Tuning an antibody against a Paenibacillus DUF1871 protein

The target was a DUF1871 domain-containing protein from Paenibacillus: MTANFYKIQEIINEWNPIEIEPLLDDEYSFEVEYIVEFISEQKTGLTLLALRETINEVFNQEFERFYTQSEQTLDIAKKIMHVCL

The starting binder was an antibody Fv with these variable domains: VH: EVQLVESGGGLVQPGGSLRLSCAASGFTFSKHWMNWVRQAPGKGLEWVGEIGTKGHGGTTHYAESVKGRFTISRDDSKNSLYLQMNSLKTEDTAVYYCARDLIEVIGPPKFAVTLDPWGQGTTVTVSS VL: DIVMTQTPLSLSVTPGQPASISCKSSQSLVTSRGVTYFNWVLQKPGQSPQRLIYEMSNRFSGVPDRFSGSGSGTDFTLKISRVEAEDVGVYYCMQNRKPPTFGQGTKLEIK

Structure prediction before any mutation:
């Protein structure tokens, strides 16, 4: 699995789970870097559930009550996996 | 411009009920988490509770002192926030403020979350 | 709940002299991305609270530069370099990393 920072950034920005307005292109760069680093460490394979949990982890950690876990996060994880293949 | 105006305060007996309203204008109300904060006479500020956006499922959180007795709701079509207060106690006597959560970009990756603006407040007195 | 402890609770300051208010949180307010969920709020006599300093050190529009905020993840300071009569009121520290909590307030008076 190889990660593309800018493709993942585009997915996260379109999602905008914190509802930041206006949203600058690099506002979620910390979260995107966290996700990219996780993917890079998955040398033998990335699972959908592990990616979803990582997305939830970094957004809960950084945004606390302003982040709500939902079924959307699974869809976001699917999109990210698609651009990594 | 951006304004919050509380109403519905008054005198009520212990055990009674009261419903407060907060009218919002000058911003996109539906995009913001909203809060109630109270201030007892001569005392400091005490957070009462919050309600999230529709995107966050309208989730609510309450201070332990009001949990089970107070209910926060919102009507985005009317730009209005509500506080339903039941089983009122004398210690609920306070000025009640509504306040908007503002998420503001400082410079990526930094942002701020603040309470801005605050309304003028509405006075609730719980007394026999 | 995150407990916010202010000191002092009351200040009486000669005009033109500096003032300093300390606030300590029971838990860290800074996240890994470097955002500090700490604010100073001012309530002038007879008014509702208003935003003074956000994200620890950023002055709200219209706040004079004699106000400055600083701190770490748990220890925060508001300084006024030269107190003026218009600065009277109650200063609250506030955290909003978790559901918001406030310090007890520091009443600033002119002597």
């Amino acid at each position: 699995m190889t990660a593309n920072f800018y493709k993942i950034q585009e997915i996260i920005n379109e999602w905008n789970p914190i509802e930041i307005e206006p949203l600058l292109d690099d506002e979620y760069s910390f979260e995107v870097e966290y996700i990219v680093e996780f993917i890079s460490e998955q040398k033998t394979g990335l699972t959908l559930l592990a990616l979803r949990e990582t997305i939830n982890e970094v957004f809960n950690q950084e945004f606390e009550r302003f982040y709500t876990q939902s079924e959307q996060t699974l869809d976001i994880a699917k999109k990210i996996m698609h651009v990594c293949l | 411009e951006v304004q919050l105006v509380e109403s519905g305060g008054g005198l009520v007996q212990p055990g009674g009920s009261l419903r407060l309203s907060c009218a919002a204008s000058g911003f996109t109300f539906s995009k913001h988490w909203m809060n109630w904060v109270r201030q007892a006479p001569g005392k400091g500020l005490e957070w009462v509770g919050e309600i999230g956006t529709k995107g966050h499922g309208g989730t609510t959180h309450y201070a332990e002192s009001v949990k089970g007795r107070f209910t926060i709701s919102r009507d985005d079509s009317k730009n209005s926030l509500y506080l339903q207060m039941n089983s009122l106690k004398t210690e609920d006597t306070a000025v009640y403020y509504c306040a908007r959560d503002l998420i503001e970009v400082i410079g990526p990756p930094k942002f701020a979350v603040t309470l801005d603006p605050w309304g003028q407040g509405t006075t609730v007195t719980v007394s026999s | 709940d995150i407990v916010m402890t202010q000191t002092p609770l009351s200040l009486s300051v000669t005009p033109g002299q500096p003032a300093s208010i300390s606030c300590k949180s029971s838990q860290s307010l800074v996240t890994s991305r470097g955002v500090t969920y700490f604010n100073w709020v001012l309530q002038k006599p007879g008014q509702s609270p208003q935003r003074l300093i956000y994200e620890m050190s950023n002055r709200f529009s219209g706040v004079p530069d004699r106000f400055s905020g600083s701190g770490s993840g748990t220890d925060f300071t508001l300084k006024i370099s030269r107190v003026e009569a218009e600065d009277v009121g109650v200063y609250y520290c506030m955290q909003n990393r978790k559901p918001p909590t406030f310090g007890q307030g520091t009443k600033l008076e002119i002597k």

The site combined a target loop running from Pro17 to Asp26, helical residues including Glu27, Phe30 and Glu31, and a stretch from Gln61 to Thr68 where a helix gave way to a loop. It was rich in acidic side chains, with Arg65 and hydrophobic residues such as Ile20, Phe63 and Phe66 among them.

Antibody residues are marked HC for the heavy chain or LC for the light chain, and unmarked residues belong to the target. Numbering is sequential along each chain rather than by an antibody scheme. All structures and binding effects here were computed, not measured, and may be mistaken.

The first variant, LC Tyr37→Asp, was expected to bind far less tightly than the starting design. The tyrosine, in CDR-L1, had hydrogen bonded to the backbone of Glu62, and with aspartate no reliable binding pose emerged. A short, negative side chain was probably a poor match for this acidic surface.

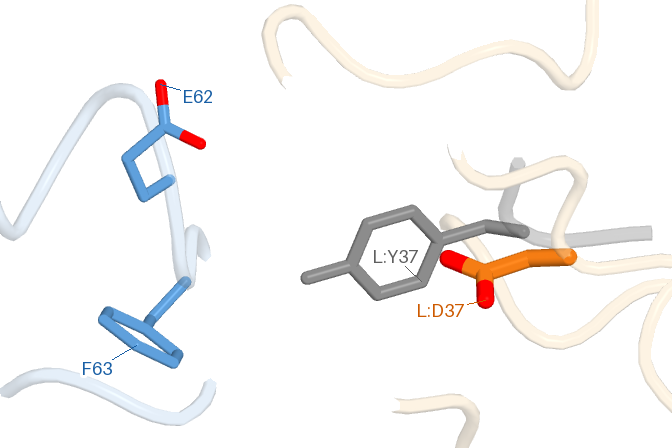
LC Tyr37→Asp beside Glu62 and Phe63, with the old side chain in gray, the new one in orange and target residues in blue. Only one of the repeated predictions is pictured each time, with dashes for its possible hydrogen bonds; some don't hold up in repeat predictions, and the text doesn't count them.

The HC Ile103→Met variant showed improved predicted binding and became the best design so far. Isoleucine at this CDR-H3 position had rested against Phe66, whereas methionine only brushed Ile18 and Phe66, so its own contacts did not explain the gain. Its flexibility may have let other residues settle: HC Phe111 now met Ile20 and LC Arg33 met Phe63, although HC Asp101 left Phe66.

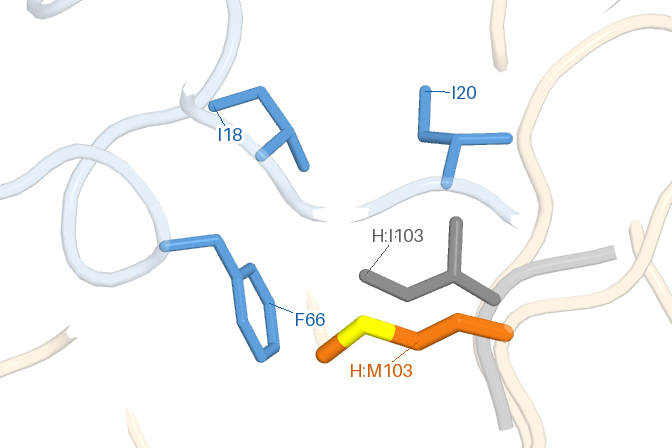
HC Ile103→Met with Ile18, Ile20 and Phe66.

Pairing HC His56→Tyr with LC Asn96→Thr left a large predicted advantage with the best design so far. The histidine, in CDR-H2, had hydrogen bonded to Thr68, and the backbone of the asparagine, in CDR-L3, to Arg65. The variant could not be placed on the target with confidence, and this comparison alone could not divide the blame.

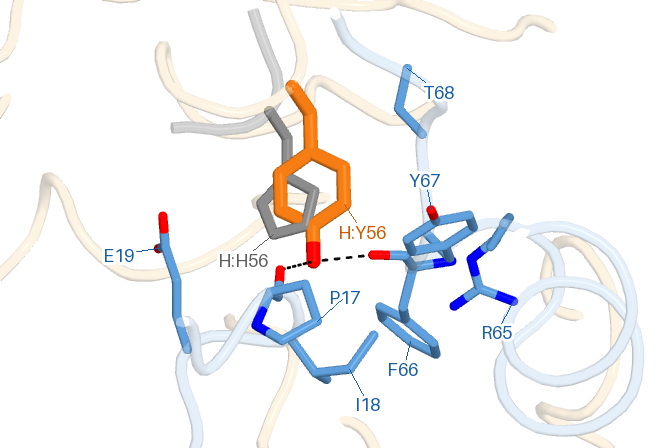
HC His56→Tyr, from the paired variant, near Glu19, Arg65, Phe66 and Thr68.

HC His56→Tyr on its own was predicted to bind much less tightly than the best design so far. Again there was no dependable pose, so this mutation was enough to cause a large loss. Tyrosine's longer ring may have been unable to reproduce the compact histidine's hydrogen bond to Thr68.

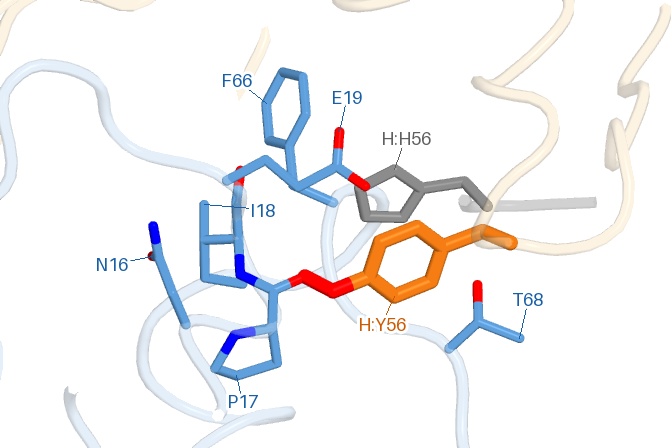
HC His56→Tyr near Ile18, Glu19, Phe66 and Thr68.

The HC Val113→Trp variant showed sharply reduced binding in the predictions. The valine, in CDR-H3, had lain against Phe66, which also touched HC Trp33. A bulky indole plausibly overfilled that space, though without a trustworthy pose crowding remained an inference.

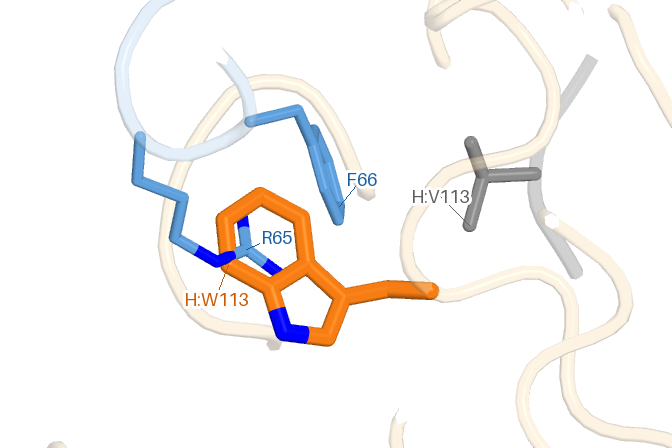
HC Val113→Trp by Arg65 and Phe66, with the variant laid onto the earlier design's pose.

For HC Val105→Pro with LC Ser32→Pro, the predicted advantage went to the variant, and both mutations were carried forward. In CDR-H3, HC Pro105 kept valine's contact with Leu24 and added Ile20, while nearby HC Met103 closed onto Ile18. In CDR-L1, LC Pro32 lay against Phe30 and Gln61, giving up the hydrogen bond that serine's backbone had made to Glu62. LC Tyr37 also lost its bond to Glu62. Proline offers a nonpolar ring and restricts loop motion, and either property may have helped, but neither mutation could take the credit alone.

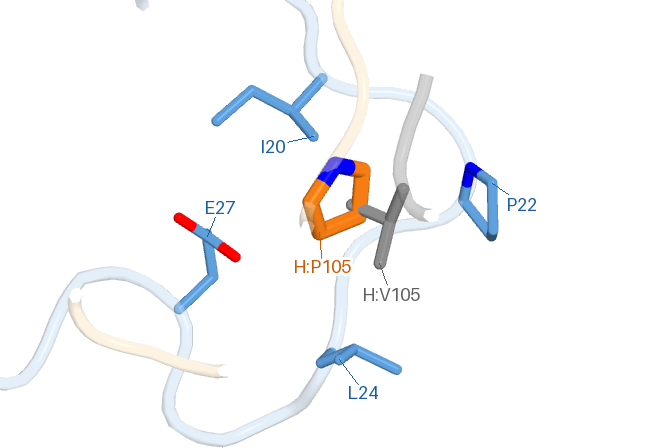
HC Val105→Pro with Ile20, Pro22, Leu24 and Glu27.

On this new background, HC His56→Tyr was expected to bind far more weakly than the best design so far. Histidine had touched Phe66 and Thr68 and hydrogen bonded to the latter. Tyrosine instead bonded to the backbone of Phe66 and leaned on Phe66 and Tyr67. These contacts apparently did not repay the loss of Thr68, or of the contact between HC Phe111 and Ile20.

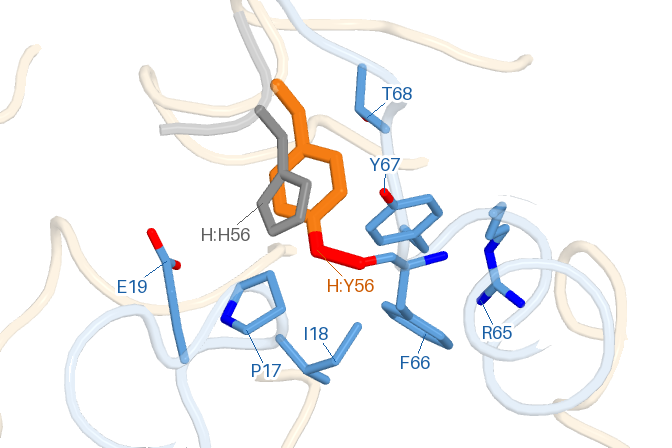
HC His56→Tyr among Glu19, Phe66, Tyr67 and Thr68.

The variant combining HC Pro105→Val and LC Asn96→Ala showed reduced computed binding. The restored valine only grazed Ile20 and Leu24, where proline had sat firmly, and HC Phe111 came away from Ile20. Alanine kept the backbone hydrogen bond to Arg65 but could not make the one from asparagine's side chain. Either loss could have mattered.

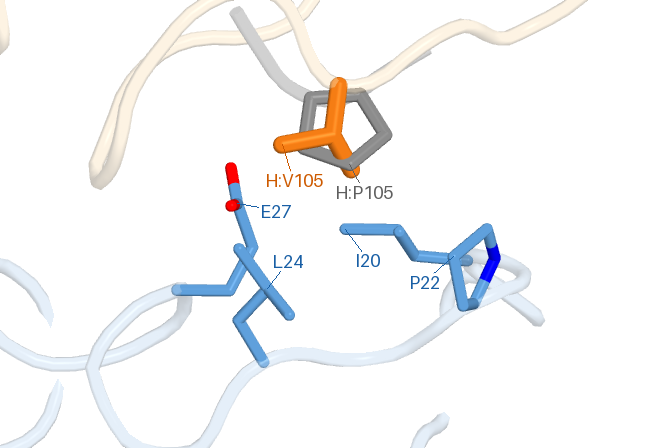
HC Pro105→Val with Ile20, Pro22, Leu24 and Glu27.

LC Tyr37→Lys with LC Pro100→Asp gave the best design so far a wide predicted lead. Tyrosine had lightly touched Glu62 and Phe63, and lysine merely skimmed Glu62 without forming a salt bridge. In CDR-L3, aspartate turned proline's glancing contact with Arg65 into a salt bridge, but its neighbors suffered: LC Asn96 lost a hydrogen bond to Arg65, LC Pro99 its packing there, and LC Lys98 its salt bridge to Glu64. The new charge pair may have come at the cost of the loop's shape.

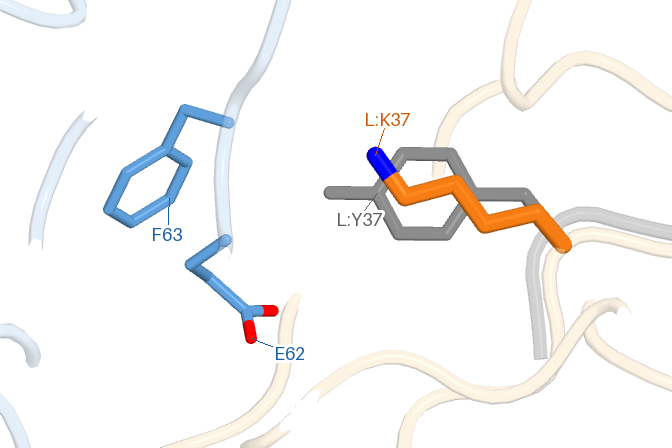
LC Tyr37→Lys beside Glu62 and Phe63.

The variant with HC Pro105→Glu and LC Arg33→Ser was predicted to bind about as well as the best design so far, and was not kept. Glutamate held on to Leu24 but lost Ile20 and sat near the like charge of Glu27. Serine, in CDR-L1, gave up arginine's salt bridges to Glu27 and Glu31. The tie was hard to explain from these losses, though serine's new hydrogen bond to Glu62 and a contact between HC Met103 and Ile20 may have compensated.

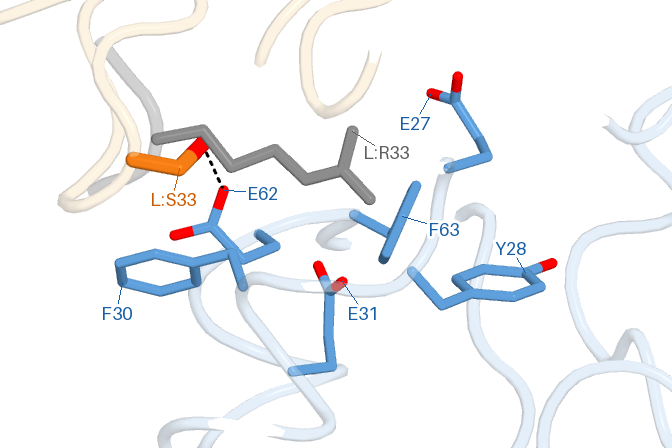
LC Arg33→Ser with Glu27, Phe30, Glu31 and Glu62.

The LC Val35→Ile variant showed improved modelled binding and became the best design so far. Valine, in CDR-L1, had scarcely reached Glu62. Isoleucine, one carbon larger, nestled against Glu62 and Phe63, and LC Tyr37 regained its hydrogen bond to the Glu62 backbone. Filling a small gap seemed to outweigh the contacts lost between HC His56 and Phe66 and between LC Pro32 and Phe30.

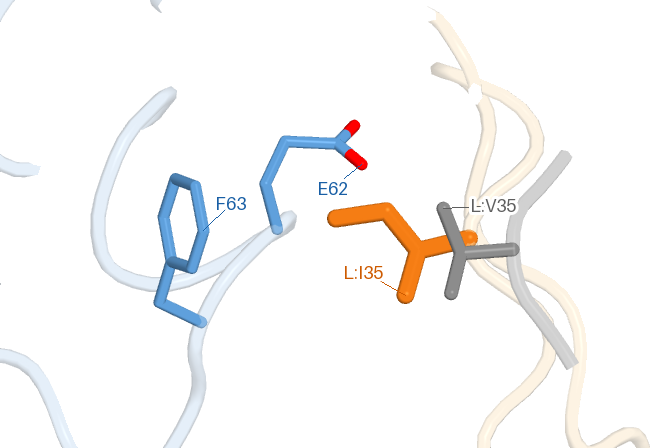
LC Val35→Ile beside Glu62 and Phe63.

Against LC Ile35→Thr, the best design so far held the predicted advantage. Threonine, about the size of valine and more polar, made only faint contact with Glu62 and none with Phe63. The heavy chain also lost packing against Ile18 and Ile20. Together with the valine result, this suggested that the position benefited from isoleucine's nonpolar reach.

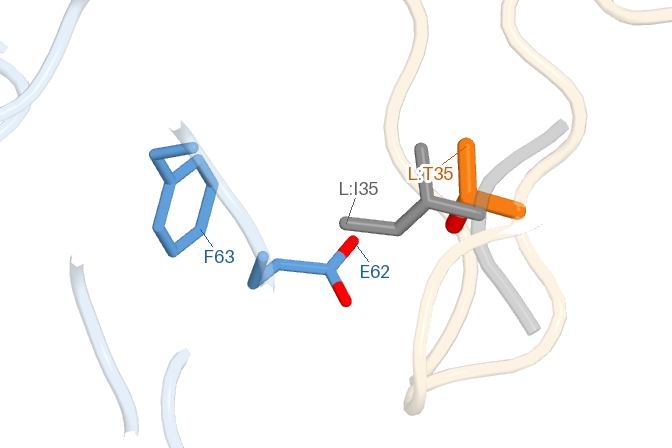
LC Ile35→Thr beside Glu62 and Phe63.

HC His56→Tyr, now in the design carrying LC Ile35, was expected to bind less tightly than the best design so far. Here histidine had hydrogen bonded to Glu19 as well as Thr68, while tyrosine found no lasting contact. Packing of HC Trp33 on Phe66 and HC Glu50 on Arg65 also disappeared, and new polar contacts elsewhere evidently did not make up the difference.

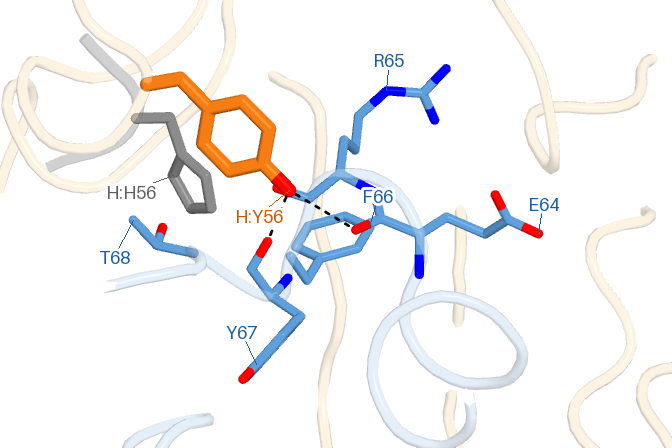
HC His56→Tyr near Arg65, Phe66, Tyr67 and Thr68, with the old binder laid onto the new pose.

The LC Tyr37→Trp variant showed reduced predicted binding. Tryptophan reached Phe66 but dropped the hydrogen bond to the Glu62 backbone, and LC Ile35 lost its hold on Glu62 and Phe63. The larger ring may have made its own contact by displacing a useful neighbor.

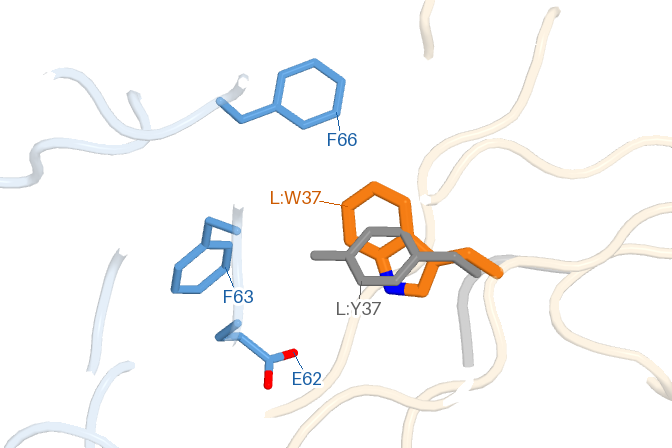
LC Tyr37→Trp with Glu62, Phe63 and Phe66.

HC Thr53→Lys versus the best design so far was a predicted tie, so threonine stayed. This CDR-H2 residue had hydrogen bonded to Glu19, whereas lysine formed a salt bridge with it and bonded to the backbone of Ile18. The cost of ordering a long side chain and stripping away its water may have cancelled the benefit.

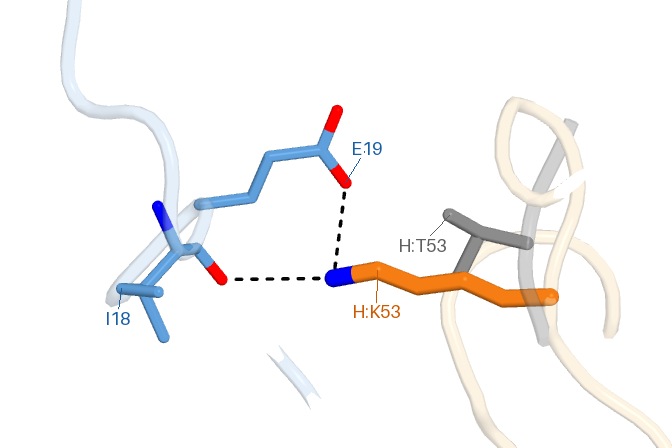
HC Thr53→Lys with Ile18 and Glu19.

The LC Arg33→Val variant was expected to bind far less tightly than the best design so far. Valine still touched Phe30 and Glu62 and kept its backbone hydrogen bond, but lost the salt bridges to Glu27 and Glu31 and the bond to the Glu27 backbone. Lost charge was probably only part of the story, since serine had been tolerated here in an earlier paired variant. Serine's side chain could hydrogen bond to Glu62, whereas valine's offered this acidic patch no polar partner.

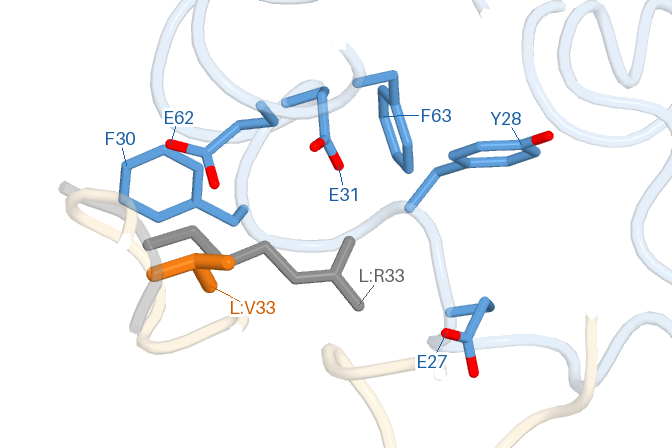
LC Arg33→Val with Glu27, Phe30, Glu31 and Glu62.

The best design overall carried HC Ile103→Met, HC Val105→Pro, LC Ser32→Pro and LC Val35→Ile. It was predicted to bind far better than the start, and its interface was modelled with confidence.

Its sequence was: VH: EVQLVESGGGLVQPGGSLRLSCAASGFTFSKHWMNWVRQAPGKGLEWVGEIGTKGHGGTTHYAESVKGRFTISRDDSKNSLYLQMNSLKTEDTAVYYCARDLMEPIGPPKFAVTLDPWGQGTTVTVSS VL: DIVMTQTPLSLSVTPGQPASISCKSSQSLVTPRGITYFNWVLQKPGQSPQRLIYEMSNRFSGVPDRFSGSGSGTDFTLKISRVEAEDVGVYYCMQNRKPPTFGQGTKLEIK

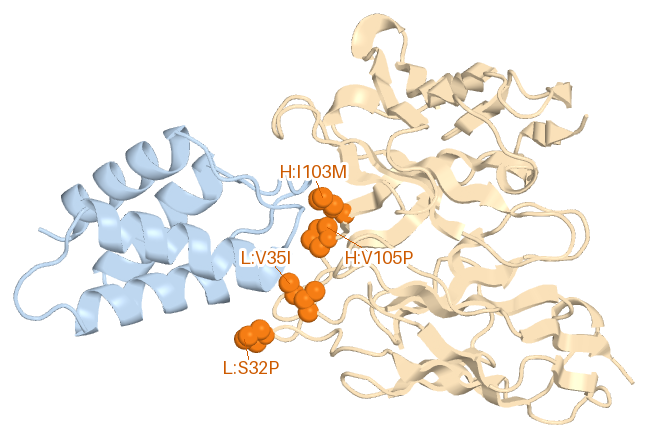
The final complex, with the target in pale blue, the binder in pale orange and side chains that differ from the start as orange spheres.

Taken together, the predictions favored modest nonpolar side chains fitted to the target's hydrophobic spots: methionine at HC 103 against Ile18 and Phe66, and isoleucine at LC 35 against Glu62 and Phe63. Prolines at HC 105 and LC 32, against Ile20 and Gln61, were favored as a pair. HC Trp33, HC Phe111 and the small HC Val113 completed the packing around the target's Phe63 and Phe66.

Around that core, they favored histidine at HC 56 for Glu19 and Thr68, tyrosine at LC 37 beside Glu62, and a hydrogen-bonding side chain at LC 33, where arginine reached Glu27 and Glu31. Threonine and lysine served about equally at HC 53. HC Glu50 and LC Asn96 held Arg65, and LC Arg97 and LC Lys98 paired with Glu64, though none of these was tested alone. The predictions argued against larger rings at HC 56, HC 113 and LC 37, aspartate at LC 37, threonine at LC 35 and valine at LC 33. They also gave no reason to add a salt bridge at the expense of contacts that its neighbors already made.